The target was an immunity protein from Gammaproteobacteria.

Target sequence: MANMKEVIQNETLEDVLTVFALTSDYKQLDRLYTYSNFDVISSGELFAKYNELFHKGILEDKNGTVVKGTNWVAPKFVTDKKYGF

Starting antibody Fv, numbered sequentially along each chain: VH: EVQLLESGGGLVQPGGSLRLSCAASGFTFDSDDMSWVRQAPGKGLEWVSSILWPQNKIYYADSVKGRFTISRDNSKNTLYLQMNSLRAEDTAVYYCARLGLYFSDSPSDEEVWGQGTTVTVSS VL: QAVLTQPASLSASPGASASLTCTLRSGIDVGNHIIYWYQQKPGSPPQYLLRYATDLVKQQGSGVPSRFSGSKDASANAGILLISGLQSEDEADYYCMIGHKNKGVFGGGTKLTVL

Backbone model:
């Protein structure tokens, strides 16, 4: 239901990745940011933040599946149900 | 079948100009990253320029900036490289490629290279 | 100092493995880059092999055998192309590339000889 372009434009990169890396692979996330905020792609920021979230224990790789890590915390837009999810 | 075909190479004197063309077939041209890469005789690959989908951001190598202009005509499925103020060090085979600079999520993830067209800059 | 450094040549026997390195200049962290690999045979244009950043962020080129794989050696600040089960047709020049500061940067290439 949510318009991903709207979420990407209104929320921080970290908060977007914290939620949507659980359901979208890196290629899908790259495509979304390419459409919506190319500076994130051309600066290398998308890839850097994606890896940072694994390093911080926010995300975890379980046999090729990205899951919530031990330091995962729902971003405010999720707890506020800002986009109806 | 995806194909890229370069043309427009030739012999030119220093200070001269050439326009290279790259005809594309078998894909939606305006939805992919396109690049020029060159290779001097007996040397390695050198990236020259890219035009990136979807915002048509254009980038050049420092060695050609201000002298070369990349462009594309989506109605003709053709990529161009206008080369001005040519120098001997621009002598190379010029490849057209469906190639991006990032982990691109363009509809066509398959990189494709043309056969190349030869530019010789010599008096 | 070159942005990417590759050894000029490498030799290996048929059936063995070859490990081709692509070392990034000091100050450019391999951990922050996607490493692209290309094969070029004499008289032919380059062919895309694969790209590798992490095990979650990688892509094999269409039709490229699984015996070609990418990895990184963080302690050496290098991308690695591994070719296992070497065959005579693997004899070629191999290039790495990165996108860096909105520019493409190729390594100098490695000539692989299979003998």
């Amino acid at each position: 239901m949510a318009n991903m372009k709207e979420v990407i434009q209104n929320e921080t990169l970290e908060d977007v990745l914290t939620v949507f890396a659980l359901t979208s692979d890196y290629k899908q996330l790259d495509r979304l940011y390419t459409y919506s905020n190319f500076d994130v792609i051309s600066s290398g920021e998308l890839f850097a933040k994606y890896n940072e979230l694994f390093h911080k224990g926010i995300l975890e790789d379980k046999n090729g599946t990205v899951v919530k890590g031990t330091n995962w915390v729902a971003p405010k837009f999720v707890t506020d149900k800002k986009y109806g999810f | 079948e995806v194909q890229l075909l370069e043309s427009g190479g030739g012999l030119v004197q220093p200070g001269g100009s050439l326009r290279l063309s790259c005809a594309a077939s078998g894909f939606t041209f305006d939805s992919d990253d396109m690049s020029w890469v060159r290779q001097a005789p007996g040397k390695g690959l050198e990236w020259v320029s890219s035009i990136l989908w979807p915002q048509n951001k254009i980038y050049y190598a420092d060695s050609v900036k201000g002298r070369f202009t990349i462009s594309r005509d989506n109605s003709k499925n053709t990529l161009y490289l206008q080369m001005n103020s040519l120098r001997a060090e621009d002598t190379a085979v010029y490849y057209c490629a469906r190639l991006g600079l990032y982990f691109s999520d363009s509809p066509s993830d398959e990189e494709v290279w043309g056969q190349g067209t030869t530019v010789t800059v010599s008096s | 100092q070159a942005v990417l450094t590759q050894p000029a040549s490498l030799s290996a026997s048929p059936g063995a493995s070859a490990s081709l390195t692509c070392t990034l200049r000091s100050g450019i962290d391999v951990g922050n880059h996607i490493i692209y690999w290309y094969q070029q045979k004499p008289g032919s244009p380059p062919q895309y092999l694969l790209r590798y950043a992490t095990d979650l962020v990688k892509q094999q080129g269409s039709g490229v055998p699984s015996r070609f794989s990418g990895s990184k050696d963080a302690s050496a600040n290098a991308g690695i192309l591994l070719i296992s089960g070497l065959q005579s047709e693997d004899e070629a020049d191999y290039y790495c590339m990165i996108g860096h500061k909105n520019k493409g940067v190729f390594g100098g290439g490695t000539k692989l000889t299979v003998l």

All structures and binding changes described here were computed predictions, not measurements.

In round 1, heavy Y102A with light L56S was predicted to weaken binding greatly. Heavy Tyr102 had rested against target Phe38, Ile41 and Ser42, and light Leu56 against target Phe54, Asp61, Gly64 and Val66. The variant could not be placed reliably, perhaps because both patches lost side-chain bulk at once.

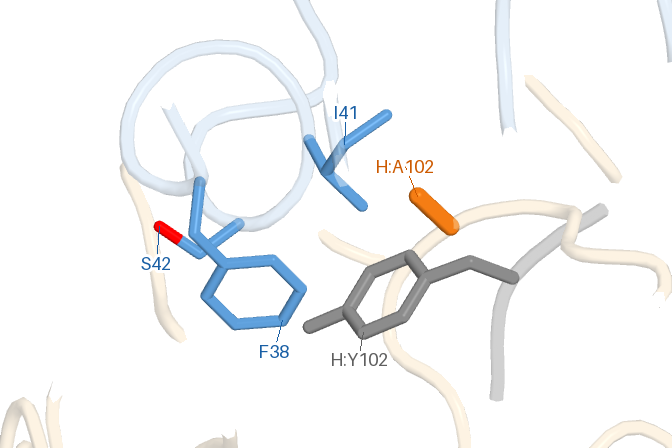
Heavy Y102A, with the old side chain in gray, the new one in orange, and target Phe38, Ile41 and Ser42 in blue. Throughout, dashed lines are the polar contacts of just the one model drawn; some don't hold up in repeat predictions, and the text doesn't count them.

Round 2 set heavy F103L with light L56Y against the incumbent, and the incumbent held a large predicted advantage. Heavy Phe103 had lain against target Tyr26 and Lys27. Losing that ring or crowding the site of light Leu56 could have been responsible, but no dependable pose emerged.

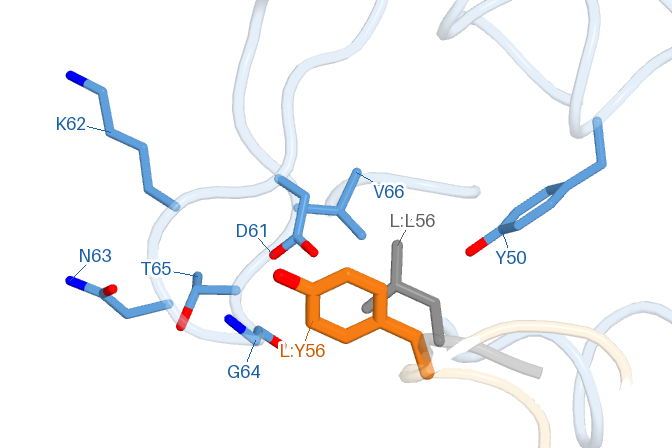
Light L56Y, overlaid on the earlier pose, near target Tyr50, Asp61, Gly64 and Val66.

In round 3, heavy D109S in CDR-H3 and light G31S in CDR-L1 weakened modelled binding. Heavy Asp109 had formed a salt bridge with target Lys27, while light Gly31 only grazed target Phe47 and Asn51. The lost charge pair was a plausible cause, though the variant's placement was uncertain.

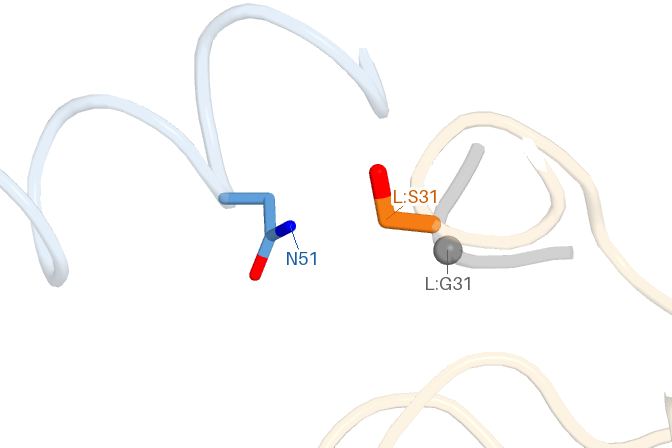
Light G31S beside target Asn51.

For the light G99H variant of round 4, predicted binding improved, and it became the incumbent. Neither residue at this CDR-L3 position touched the target consistently, but the pose shifted. Heavy Pro54 moved from target Thr34 to Phe38, heavy Leu101 reached target Phe38, and heavy Tyr102 met target Thr34. Heavy Gln55 lost its hydrogen bond to the target Thr34 backbone, and heavy Lys57 left target Phe38. The benefit seemed indirect, possibly because replacing a flexible glycine reshaped the loop.

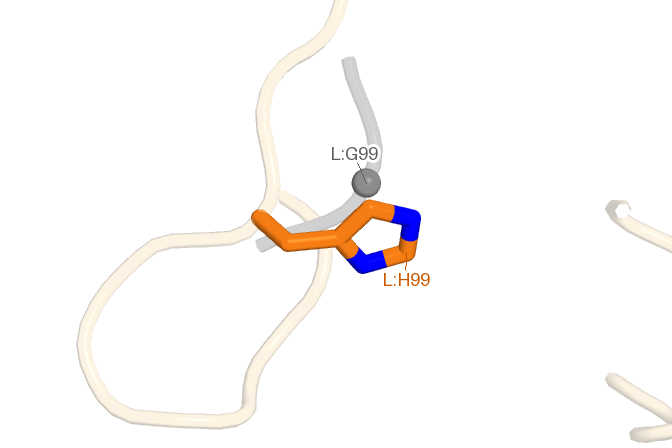
Light G99H, with no target residue close enough to draw.

In round 5, heavy L101V was predicted to weaken binding. The CDR-H3 leucine had leaned on target Phe38, and valine kept that contact while adding target Ile41 and Ser42. The contacts did not explain the decline.

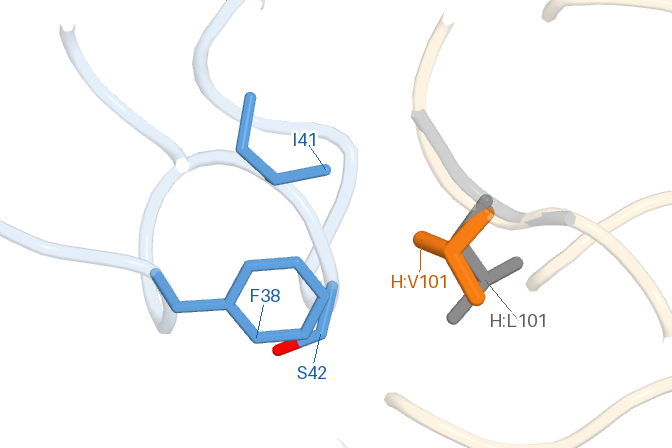
Heavy L101V with target Phe38, Ile41 and Ser42.

Round 6 compared light V57I with the incumbent, and the prediction strongly favored the incumbent. Both side chains at this CDR-L2 position sat against target Tyr26, Phe47 and Tyr50. Light Asn32 gained a hydrogen bond to target Asn51, but light Leu56 lost target Phe54. The aromatic cluster may have had little room for an extra carbon.

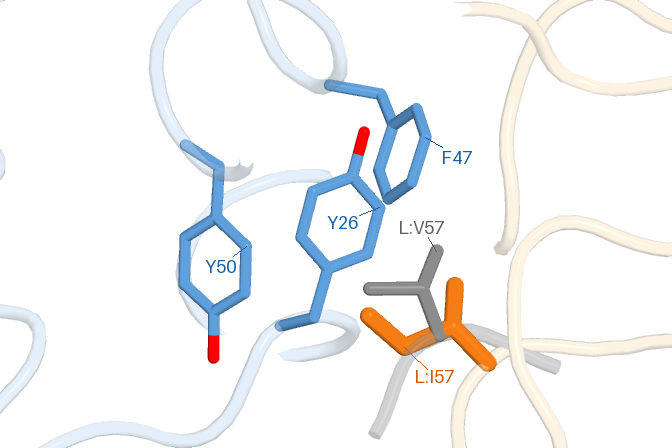
Light V57I among target Tyr26, Phe47 and Tyr50.

In round 7, heavy L52F in CDR-H2 and light L56R in CDR-L2 reduced computed binding. Heavy Leu52 had only brushed target Ser42, whereas phenylalanine settled on target Phe38, which heavy Pro54 no longer reached. Light Arg56 gave up leucine's contacts with target Phe54 and Gly64 and formed a salt bridge with target Asp61. Neither replacement could be blamed separately.

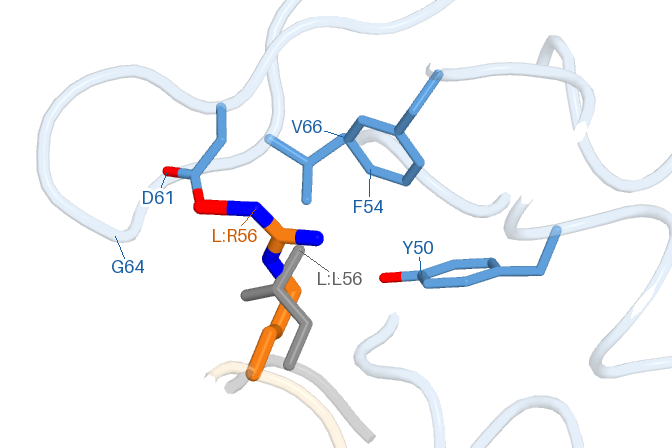
Light L56R near target Phe54, Asp61 and Gly64.

For round 8's variant, heavy D33Y with light K103G, binding was expected to improve, and both replacements were carried forward. Neither original residue had held a stable contact. Heavy Tyr33 in CDR-H1 now lay against target Phe38, and light Gly103 in CDR-L3 formed a backbone-to-backbone hydrogen bond with target Ser42. Heavy Tyr59 also gained contacts with target Phe38 and Ser42 and a hydrogen bond to target Asp39. In exchange, heavy Pro54 left target Phe38, and heavy Phe103 lost a backbone hydrogen bond to target Asp30.

An aromatic ring generally suits a phenylalanine better than a carboxylate does, and glycine may have let the light-chain backbone approach more closely. Either or both could have supplied the gain.

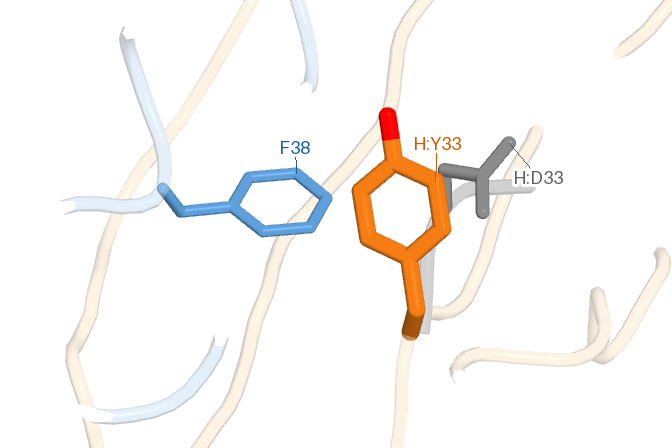
Heavy D33Y beside target Phe38.

In round 9, heavy L101G with light V57Y was predicted to weaken binding sharply. Heavy Leu101 had covered target Thr34 and Phe38, and light Val57 had fitted against target Tyr26, Phe47 and Tyr50. No trustworthy pose remained, perhaps because one site was emptied and the other overfilled.

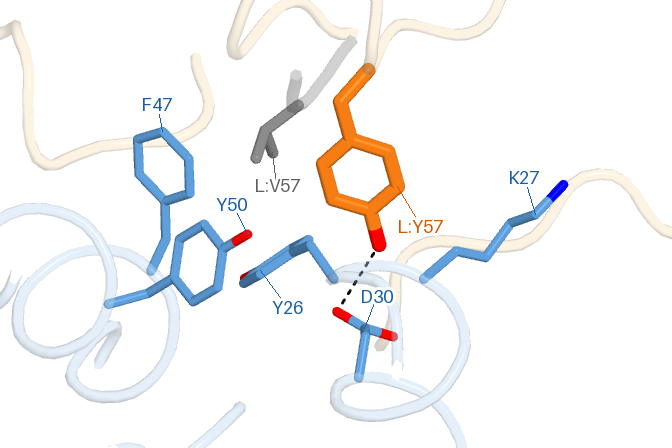
Light V57Y with target Tyr26, Phe47 and Tyr50.

Round 10 matched heavy Y33L and light H33N against the incumbent, and the predicted advantage went to the incumbent. Heavy Leu33 still touched target Phe38, while light Asn33, like the histidine, only skimmed target Phe47. Light Asn102 even gained a hydrogen bond to target Ser42. A ring may have suited target Phe38 better than leucine did, though the paired replacement left this unproven.

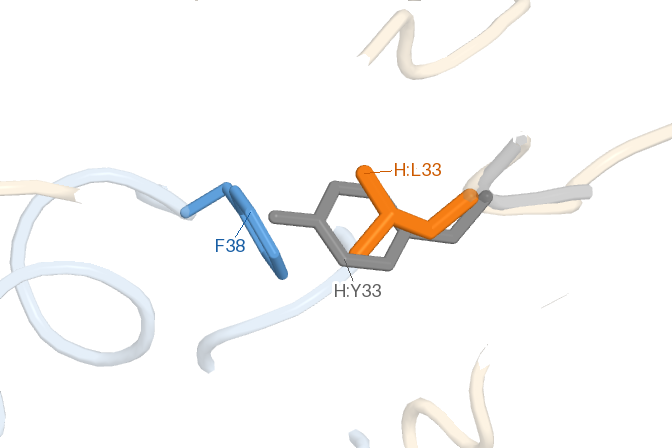
Heavy Y33L beside target Phe38.

In round 11, the CDR-H3 replacement heavy Y102G greatly weakened modelled binding. The tyrosine had by then been resting on target Arg31 and Thr34, and the variant had no reliable placement. Glycine removed the side chain and may also have loosened the loop.

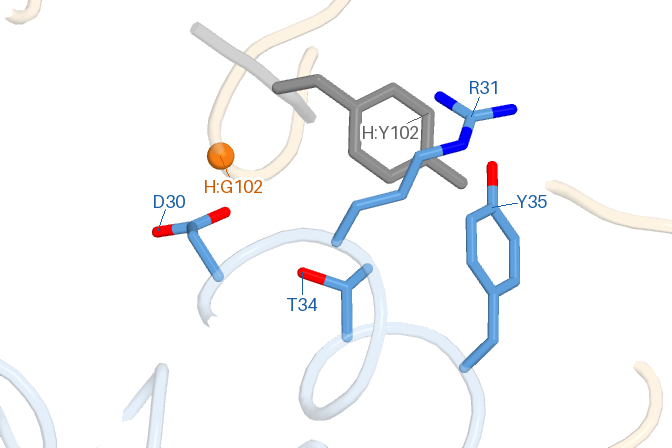
Heavy Y102G near target Asp30, Arg31, Thr34 and Tyr35.

For the heavy Y102D variant of round 12, predicted binding deteriorated. Aspartate lost the contacts with target Arg31 and Thr34 and made only glancing contact with target Asp30, whose like charge may have repelled it.

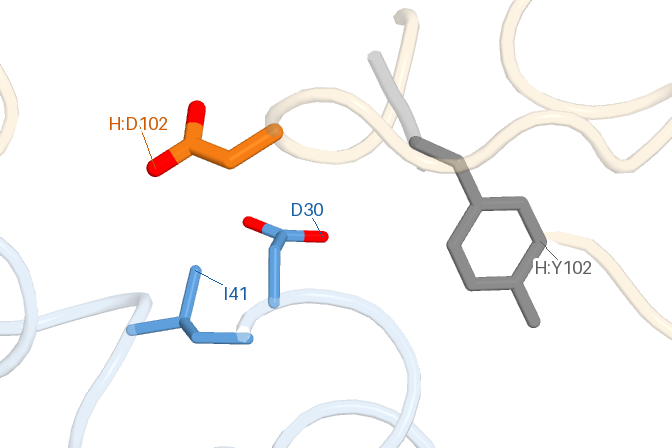
Heavy Y102D, with the old binder overlaid on the new pose, near target Asp30 and Ile41.

In round 13, heavy Y102A with light L56R was predicted to leave binding about unchanged, so the incumbent stayed. Alanine preserved the contacts with target Arg31 and Thr34, suggesting that a small nonpolar side chain could serve here where glycine and aspartate had not. Light Arg56 formed a salt bridge with target Asp61 and kept target Gly64 but lost Phe54. Light Lys58 gained a backbone hydrogen bond to target Lys27, and light Val57 left target Tyr50.

The tie could have concealed offsetting effects. Alanine had also fared much worse in round 1, with a different partner replacement and an earlier design.

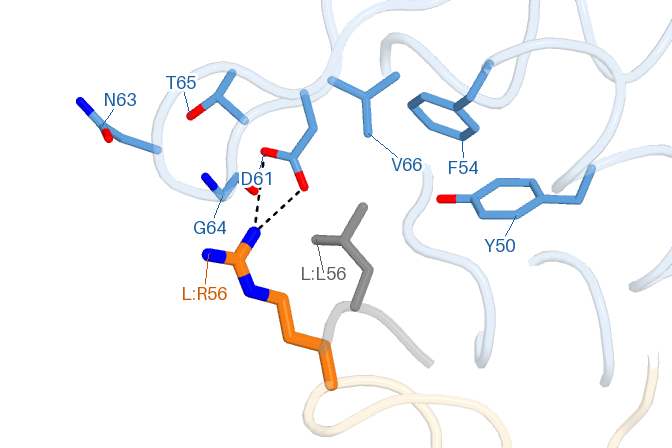
Light L56R with target Tyr50, Phe54, Asp61 and Gly64.

Round 14 weighed heavy K57Y and light V57F against the incumbent, which came out far ahead in predicted binding. Heavy Lys57's salt bridge to target Asp39 gave way to tyrosine contacts with target Asn37, Phe38 and Asp39, including a hydrogen bond to the Phe38 backbone. Light Phe57 kept target Tyr26 and Tyr50 but lost Phe47. Elsewhere, contacts formed at target Ser42 and Ser43, while others were lost at target Tyr26, Thr34 and Asp61. The additions apparently could not offset a missing charge pair, an oversized light-chain residue, or both.

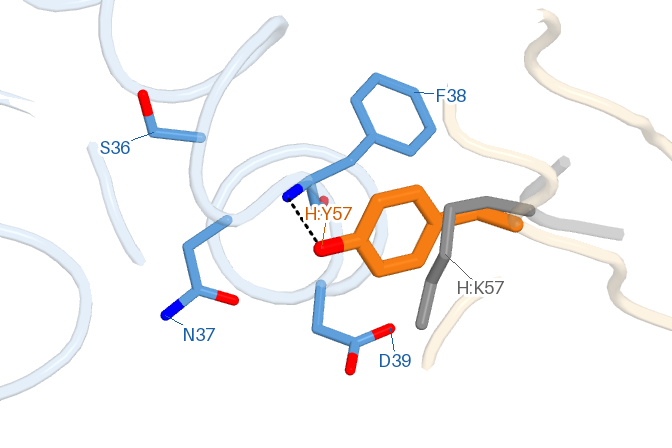
Heavy K57Y near target Asn37, Phe38 and Asp39.

In round 15, heavy E110T in CDR-H3 and light L56R in CDR-L2 strengthened computed binding, giving a new incumbent. Heavy position 110 had no lasting target contact before or after. Light Arg56 again traded target Phe54 for a salt bridge with target Asp61 while keeping Gly64, and light Val57 lost target Tyr50. The charge pair plausibly helped, but arginine was never tested alone and had also appeared in a loss and a tie. Heavy Thr110 may have contributed indirectly.

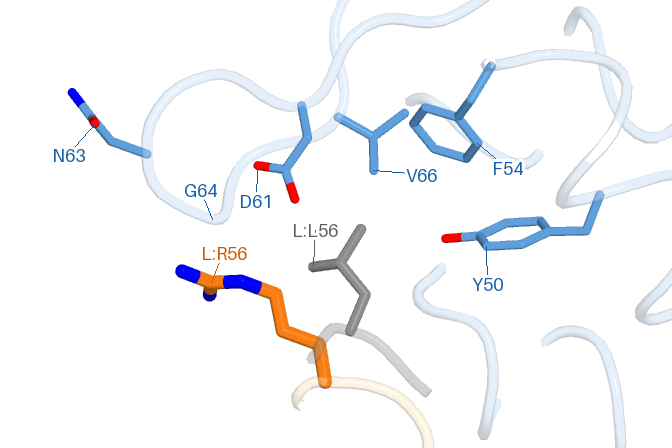
Light L56R among target Tyr50, Phe54, Asp61 and Gly64.

For the light H33K variant of round 16, predicted binding stayed about the same, and the incumbent was retained. The CDR-L1 histidine had grazed target Phe47, and lysine made similarly faint contact with target Ser43, Gly44 and Phe47, consistent with a peripheral position.

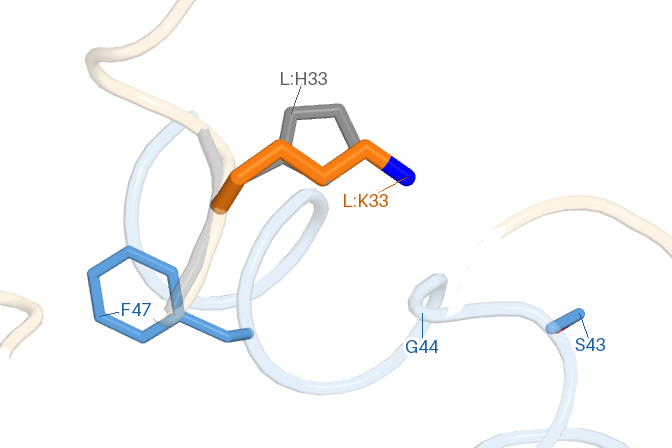
Light H33K near target Ser43, Gly44 and Phe47.

The best design came from round 15 and was predicted to bind far better than the start, with a confidently modelled interface. It carried heavy D33Y and E110T, together with light L56R, G99H and K103G.

Final sequence: VH: EVQLLESGGGLVQPGGSLRLSCAASGFTFDSDYMSWVRQAPGKGLEWVSSILWPQNKIYYADSVKGRFTISRDNSKNTLYLQMNSLRAEDTAVYYCARLGLYFSDSPSDTEVWGQGTTVTVSS VL: QAVLTQPASLSASPGASASLTCTLRSGIDVGNHIIYWYQQKPGSPPQYLLRYATDRVKQQGSGVPSRFSGSKDASANAGILLISGLQSEDEADYYCMIHHKNGGVFGGGTKLTVL

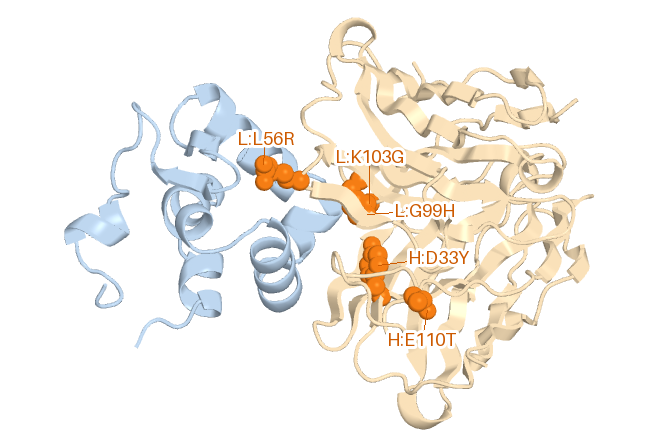
The whole final complex, with the target in pale blue, the binder in pale orange, and side chains that differ from the start as orange spheres.

Overall, the predictions favored a binder that covered two aromatic patches on the target. Around target Phe38, they favored aromatic and aliphatic side chains: heavy Tyr33, Leu52, Tyr59 and Leu101. At target Tyr26 and Phe47, they favored compact light Val57, supported by light Ile34, Ala53 and Thr54 and heavy Phe103. Heavy position 102 appeared to need a side chain able to rest on target Arg31 and Thr34, either tyrosine or, in one setting, alanine.

The favored polar contacts paired positive side chains with target acids, heavy Lys57 with Asp39 and light Arg56 with Asp61. CDR-L3, carrying light His99 and Gly103, formed hydrogen bonds along target Ile41 to Ser43. The predictions argued against enlarging light Val57, shortening heavy Leu101, or placing glycine or aspartate at heavy 102. With less certainty, because the replacements came in pairs, they also disfavored removing heavy-chain salt bridges or the rings at heavy 33 and 103, and putting serine or tyrosine at light 56.